How can a small helical protein hold a surface where aromatic and aliphatic side chains lie among carboxylates? The target is an antitoxin SocA-like Panacea domain-containing protein from Bacillota, possibly just one domain of it. Covering its nonpolar groups can pay, but any polar group stripped of water along the way needs a new partner.

The target sequence is: MPYPLFDVVDWFLAKGSMTPKKLQKVLYYAYAWYLTFENEDAERIDRKLFDADFEAWVHGPVIPEIYDEFKHLGYSEIPKFRGTVAEFDPDTLDTLEQVWETYGKYNGNELESITHQESPWIKARDGYGPLDRCNEEITDRDMYICYASRLET

The starting design, an 88-residue minibinder, is: MSVDEKGLTPEEREGLEKYKKKAKRSGKLIAENKNDPEYVKMFKRRNHFIYKSFKESFKDNSALVEFAEYYDKKVQAGDLTEVISLPN

Structure prediction before any mutation:
């Protein structure tokens, strides 16, 4: 049962202000690791953190809806969310906390660099030059394969 | 297994304490759900992610890496007695 996208957005923004680029990347890793933990098979993904598509933009994975919401800020940070954070089940909350602990220490440019080295983004960019506009979907299957394989070593 | 906490930086001490709590929690959840293979698999995978994240953060401190690896191996094997008994 997916959560509203903006409940997850508000959860991360409750940790502190951040650039839209950083927000996009922590959303990406939360989504991708949730897929990995909550599903058993790359060919049958039934459980998702939220319903949204990630596109393989030049600067890494992007949810277009989140870009549109925050593009007016340019490079400025989105203010910390100070309202009431939605409730998440314990397993989902554990995943969000661990993603934040692992990735929240990086800025948006550092996270972009990490995503550029990973197969989900690279594969979605196949046939595109490094500066080409690309709106190809980064698929759930490719995310699952990449991140699940890391847990086998 | 234990780590000599004397000489750890504040960041290393905090990280070690968080890892102990997370590993202990993983062990308890696996034990409580031992008859549900899907939950056991999920909690083992989450602990391995926690271990990998800890290892990357503290890769220059071999004692911390060895500690985290020891307990992750116990979790993966389902050998939970020592894991659940980790001190706070």
């Amino acid at each position: 049962m997916p959560y509203p996208l903006f409940d997850v957005v508000d959860w991360f923004l409750a940790k502190g202000s951040m650039t839209p680029k950083k927000l996009q990347k922590v959303l990406y890793y939360a989504y991708a690791w949730y897929l990995t933990f909550e599903n058993e098979d790359a060919e049958r993904i039934d459980r998702k953190l939220f319903d949204a598509d990630f596109e393989a933009w030049v600067h890494g994975p992007v949810i277009p809806e989140i870009y549109d919401e925050f593009k007016h800020l340019g490079y400025s940070e989105i203010p910390k969310f100070r309202g009431t954070v939605a409730e998440f089940d314990p397993d989902t909350l554990d995943t969000l906390e661990q993603v934040w602990e692992t990735y929240g220490k990086y800025n948006g440019n550092e996270l972009e660099s990490i995503t550029h080295q990973e197969s989900p983004w690279i594969k979605a960019r196949d046939g595109y030059g490094p500066l080409d506009r690309c709106n190809e979907e980064i698929t759930d299957r490719d995310m699952y394969i990449c991140y699940a394989s890391r847990l086998e070593t | 297994m234990s780590v000599d906490e004397k000489g750890l930086t504040p960041e290393e001490r905090e990280g070690l304490e968080k890892y102990k709590k997370k590993a202990k929690r993983s062990g308890k959840l696996i034990a409580e759900n031992k008859n549900d293979p899907e939950y056991v698999k999920m909690f083992k995978r989450r602990n391995h992610f926690i271990y990998k994240s800890f290892k990357e953060s503290f890769k220059d401190n071999s004692a911390l890496v060895e500690f985290a690896e020891y307990y992750d191996k116990k979790v993966q094997a389902g050998d939970l007695t020592e894991v659940i008994s980790l001190p706070n």

The target offers Trp33, Phe37 and Leu151 for packing, along with the acidic Glu40, Asp91, Asp94 and Glu101. The binder meets them mainly with its second helix, assisted by its first. All structures and outcomes here are computed rather than measured, with the effect of each change judged by how a model that predicts structures scores the interface. Each step changes one binder residue in the baseline, the best design so far.

What happens when Arg46, in the second helix, changes to Gln? Computed binding falls sharply. Arg46 lies against the target's Phe37 and Asp94 and forms salt bridges with Asp91 and Asp94. Glutamine can donate hydrogen bonds, but it is shorter and neutral, so the lost charge pairing is a likely cause. The variant cannot be placed reliably on the target, and Arg46 stays.

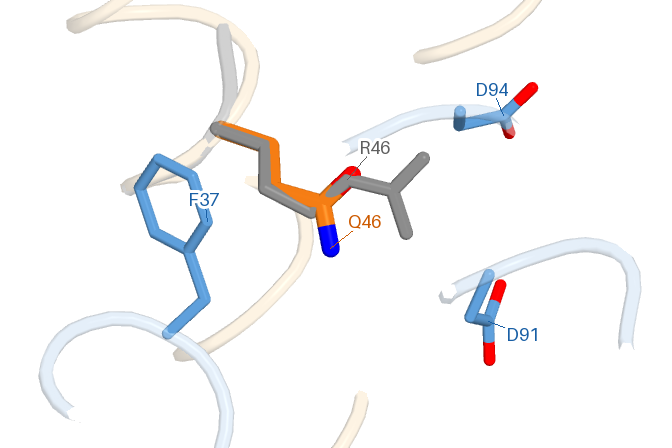
Arg46 to Gln is laid onto the earlier design's pose near target Phe37, Asp91 and Asp94, with the old side chain gray, the new one orange and target residues blue. These views use one predicted model apiece and draw its polar contacts as dashes; a bond that most other predictions lack is treated as absent in the text.

How does His48 to Arg, in the same helix, compare? It is superior by the score and becomes the baseline. Histidine rests on the target's Leu151 and hydrogen-bonds to the backbone of Thr153. Arginine keeps both interactions and adds a hydrogen bond to the backbone of Leu151, suggesting that a long, flexible donor suits the end of the target chain. Elsewhere, binder Lys41 gains a salt bridge with target Glu40, while binder Lys52 loses a hydrogen bond to Thr153.

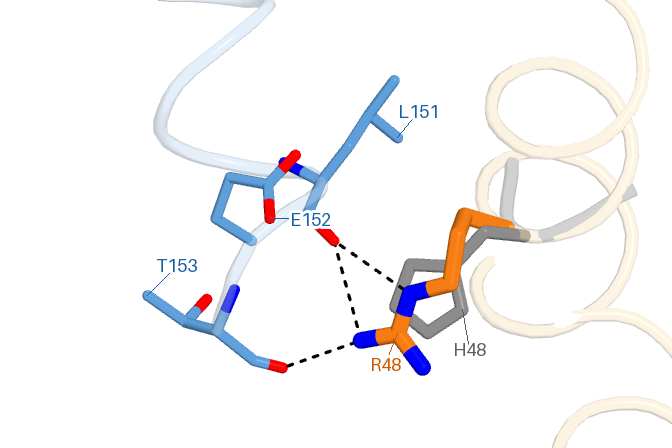
His48 to Arg is shown with target Leu151, Glu152 and Thr153.

What follows from changing the neighboring Phe49 to Leu? The change is predicted to destabilize the complex greatly. Phe49 sits at the heart of the interface, touching the target's Trp33, Phe37, Gln98, Thr102 and Tyr103. Leucine is also hydrophobic, but probably cannot fill the space that the broad, flat ring occupies. No dependable binding arrangement emerges, and Phe49 is kept.

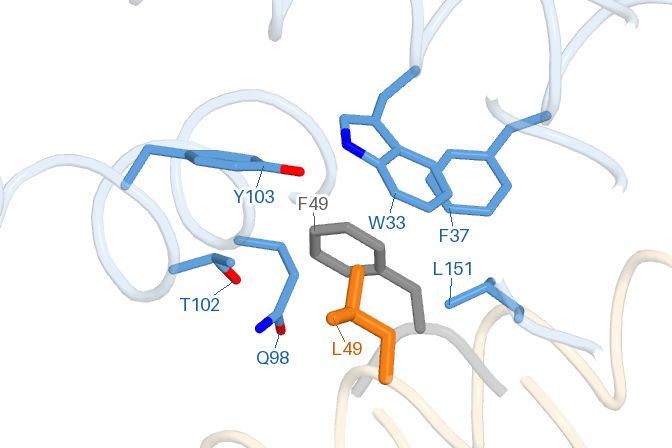
Phe49 to Leu is shown among target Trp33, Phe37, Gln98, Thr102, Tyr103 and Leu151.

Where does Arg45 to Leu, one helical turn earlier, rank? It is far inferior by the score. Arg45 lays its side chain against the target's Phe37 and Leu151 while hydrogen-bonding to Tyr144 and the backbone of Thr36. Leucine offers hydrocarbon with no donor at its tip, which may be why the model cannot settle on a pose. The baseline stands.

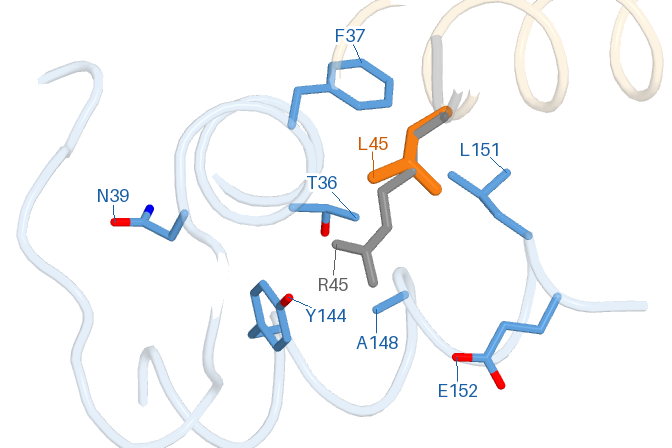
Arg45 to Leu is shown with nearby target residues, including Thr36, Phe37, Tyr144 and Leu151.

What does Ser57 to Val do, late in the second helix? Computed binding goes down. The serine hydroxyl forms a hydrogen bond with the target's Lys105, whereas valine makes no lasting contact with the target. Losing that bond plausibly explains the result, and the serine stays.

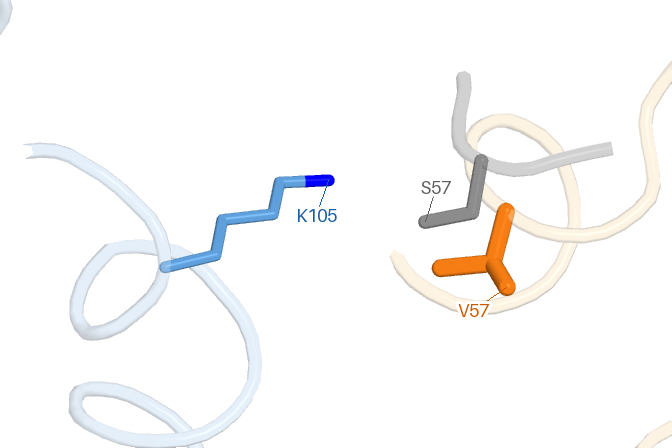
Ser57 to Val is shown beside target Lys105.

How does the complex respond to Lys52 to Leu, also in the second helix? This step is predicted to stabilize it greatly, and Leu52 joins Arg48 in the baseline. Lysine lies against the target's Leu151 and hydrogen-bonds to the backbone of Thr153, while leucine only grazes Arg150 and Leu151. Binder Met42 gains contact with target Asp91, but binder Lys22 loses its salt bridge to Glu101, and binder Arg48 its bond to the Thr153 backbone.

These contacts do not explain so large a gain. Leucine may help by favoring the helix, or by removing a positive charge near the target's Arg150.

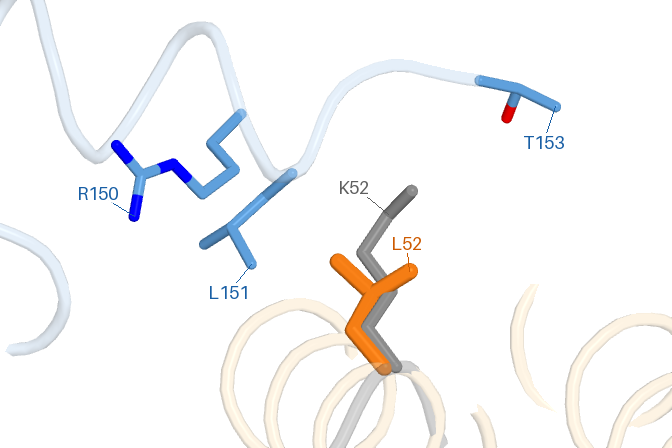
Lys52 to Leu is shown with target Arg150, Leu151 and Thr153.

With Leu52 present, what comes of returning Arg48 to His? The variant is inferior by the score, so arginine remains. In this baseline, Arg48 touches the target's Leu151 and hydrogen-bonds both to its backbone and to Thr153. Histidine touches both residues but bonds to neither, which points to hydrogen bonding as the difference.

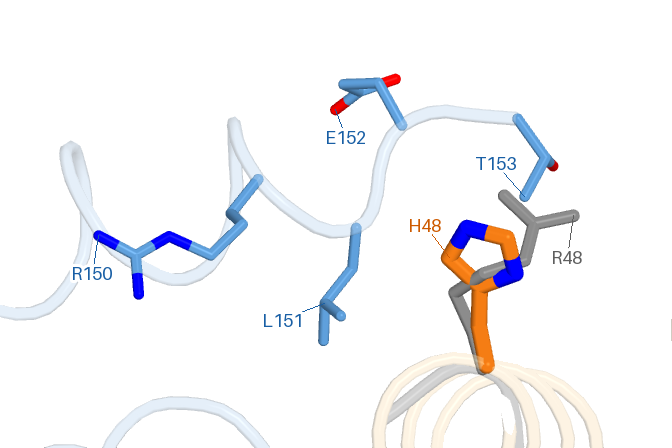
Arg48 to His is shown with target Arg150, Leu151, Glu152 and Thr153.

What is the effect of Arg46 to Glu? Computed binding drops steeply, and the change is set aside. An acid replaces the side chain that pairs with the target's Asp91 and Asp94, presumably turning attraction into repulsion, and the binder's placement becomes uncertain. Since neutral glutamine also fares badly, this position appears to need the positive charge, the reach of arginine, or both.

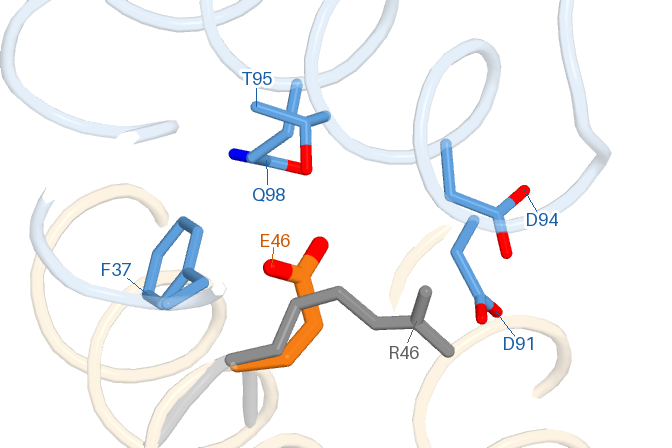
Arg46 to Glu is laid onto the earlier design's pose near target Phe37, Asp91, Asp94, Thr95 and Gln98.

In the first helix, how does Lys22 to Gln fare? By the score it is far inferior, and lysine is retained. Lys22 hydrogen-bonds to the target's Gln98, which the new glutamine scarcely reaches. The shorter side chain also gives up a positive charge near the target's Glu101. Although this baseline has no salt bridge between Lys22 and Glu101, longer-range attraction may account for part of the loss.

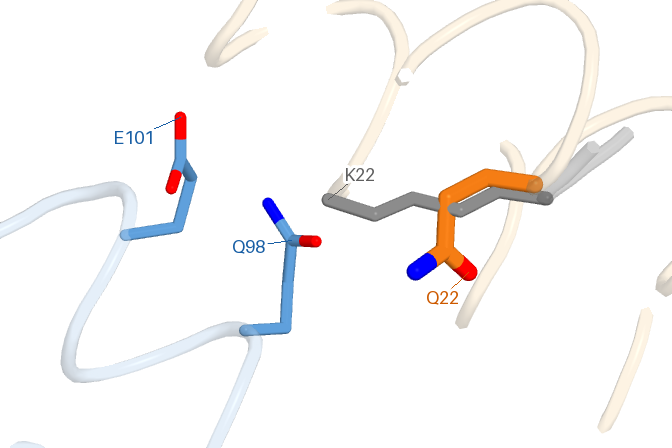
Lys22 to Gln is shown with target Gln98 and Glu101.

What if Arg45 changes to Pro? The prediction is a strongly destabilized complex with no trustworthy pose, so the baseline holds. Proline cannot reproduce arginine's hydrogen bonds to the target's Tyr144 and Thr36 backbone. It also lacks the backbone NH that a helix uses, so it may distort the segment carrying binder Arg46 and Phe49.

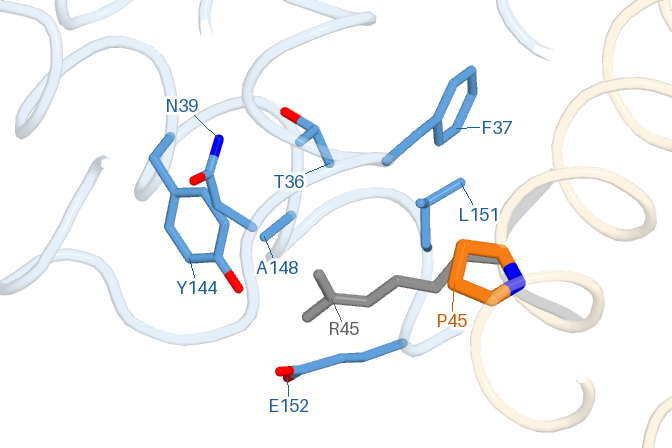
Arg45 to Pro is shown with target residues including Thr36, Phe37, Tyr144 and Leu151.

Which way does the score move when the binder's Glu38, early in the second helix, changes to Met? Computed binding goes down a long way. Glu38 touches the target's Glu40, an apparently awkward meeting of like charges. With methionine, however, the binder adopts a different pose, in which this residue lies against target Thr102 and Tyr103. A new hydrophobic side chain may favor a competing arrangement, so the result says little about the charge pair itself. Glu38 stays.

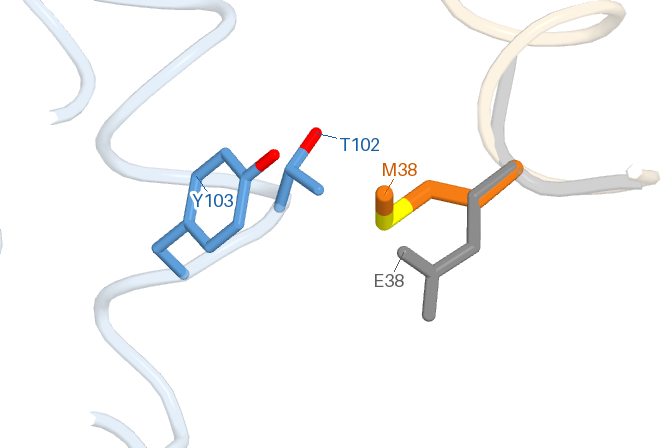
Glu38 to Met is shown near target Thr102 and Tyr103, with the old binder laid onto the new pose.

What does Arg25 to Met, in the first helix, bring? It is predicted to destabilize the complex and is not kept. Arg25 forms a salt bridge with the target's Asp94, while methionine finds no consistent partner. Meanwhile, target Glu101 trades a salt bridge with binder Lys18 for one with binder Lys22. That exchange looks roughly even, leaving the lost Asp94 pairing as the likelier cause.

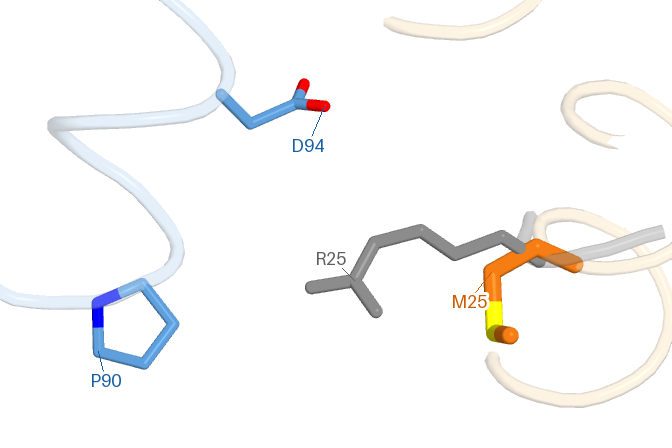
Arg25 to Met is shown with target Pro90 and Asp94.

How does Arg45 to Lys turn out? Computed binding goes up, and Lys45 enters the baseline alongside Arg48 and Leu52. Lysine preserves the packing against the target's Phe37 and Leu151 and the hydrogen bond to the Thr36 backbone, and exchanges the Tyr144 bond for one to the backbone of Asn39. Binder Phe49 gains contact with target Tyr103, and binder Leu52 with Leu151, although binder Arg46 loses its salt bridge to Asp91.

Unlike leucine or proline, lysine retains a long stem with a charged donor at the end. Its smaller tip may fit the backbone carbonyls better and let its neighbors settle closer.

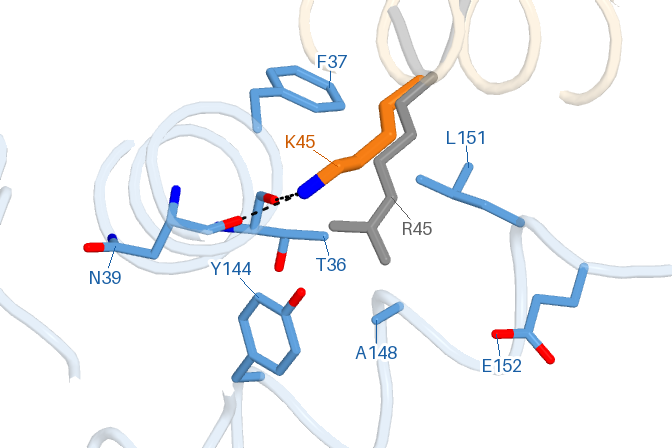
Arg45 to Lys is shown with target residues including Thr36, Phe37, Asn39, Tyr144 and Leu151.

Now that Lys45 is in place, what does Arg48 to His do? The score is essentially unchanged, and the baseline keeps arginine. Both side chains touch the target's Leu151 and hydrogen-bond to its backbone, and histidine here also bonds to the backbone of Thr153. It makes neither bond in the earlier step with this change, so its value seems to depend on how the surrounding interface sits.

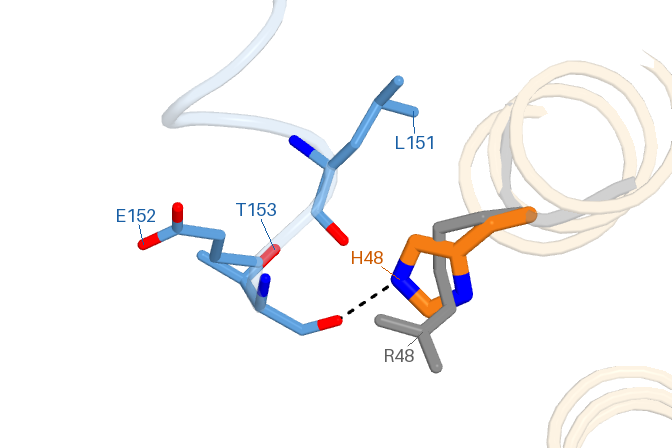
Arg48 to His is shown beside target Leu151, Glu152 and Thr153.

What about Arg48 to Met? This change is predicted to destabilize the complex severely, and arginine stays. Methionine could in principle cover the target's Leu151, but its side chain cannot donate a hydrogen bond to the backbone as arginine and histidine can. That is a plausible cause, though the variant yields no reliable structure in which to check it.

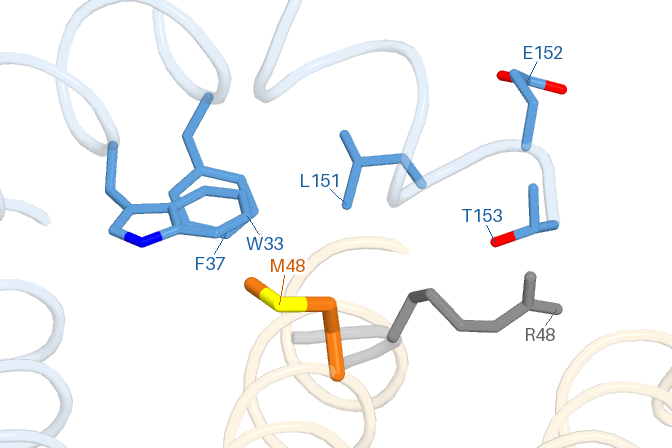
Arg48 to Met is shown with target Trp33, Phe37, Leu151, Glu152 and Thr153.

The best design of the series combines His48 to Arg, Lys52 to Leu and Arg45 to Lys. It is far superior to the start by the score, and its interface is predicted with confidence.

Its sequence is: MSVDEKGLTPEEREGLEKYKKKAKRSGKLIAENKNDPEYVKMFKKRNRFIYLSFKESFKDNSALVEFAEYYDKKVQAGDLTEVISLPN

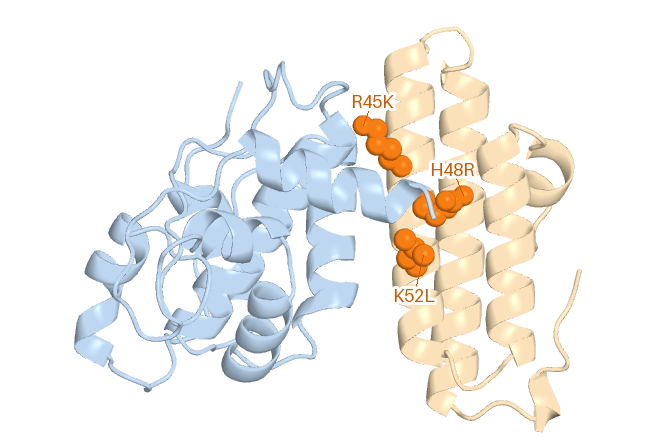
The whole final complex is shown with the target pale blue, the binder pale orange and the side chains that differ from the start as orange spheres.

For this target, the predictions favor an aromatic center flanked by long hydrogen-bond donors. Binder position 49 prefers phenylalanine against the target's Trp33, Phe37 and Tyr103. Position 45 does best with lysine reaching the target backbone at Thr36 and Asn39. Position 48 suits a donor near target Leu151, with arginine matching or beating histidine, and position 52 prefers leucine to lysine. Around these, the predictions favor binder Arg46 and Arg25 facing target Asp94, binder Lys22 facing Gln98 and Glu101, and the hydroxyl of binder Ser57 facing Lys105.

They disfavor shrinking the central ring to leucine, neutralizing or reversing the charges that face the target's acidic helix, replacing the donors at 45, 48 or 57 with nonpolar groups, and putting proline at 45. They also disfavor methionine in place of the binder's Glu38, even though that glutamate sits beside a like charge.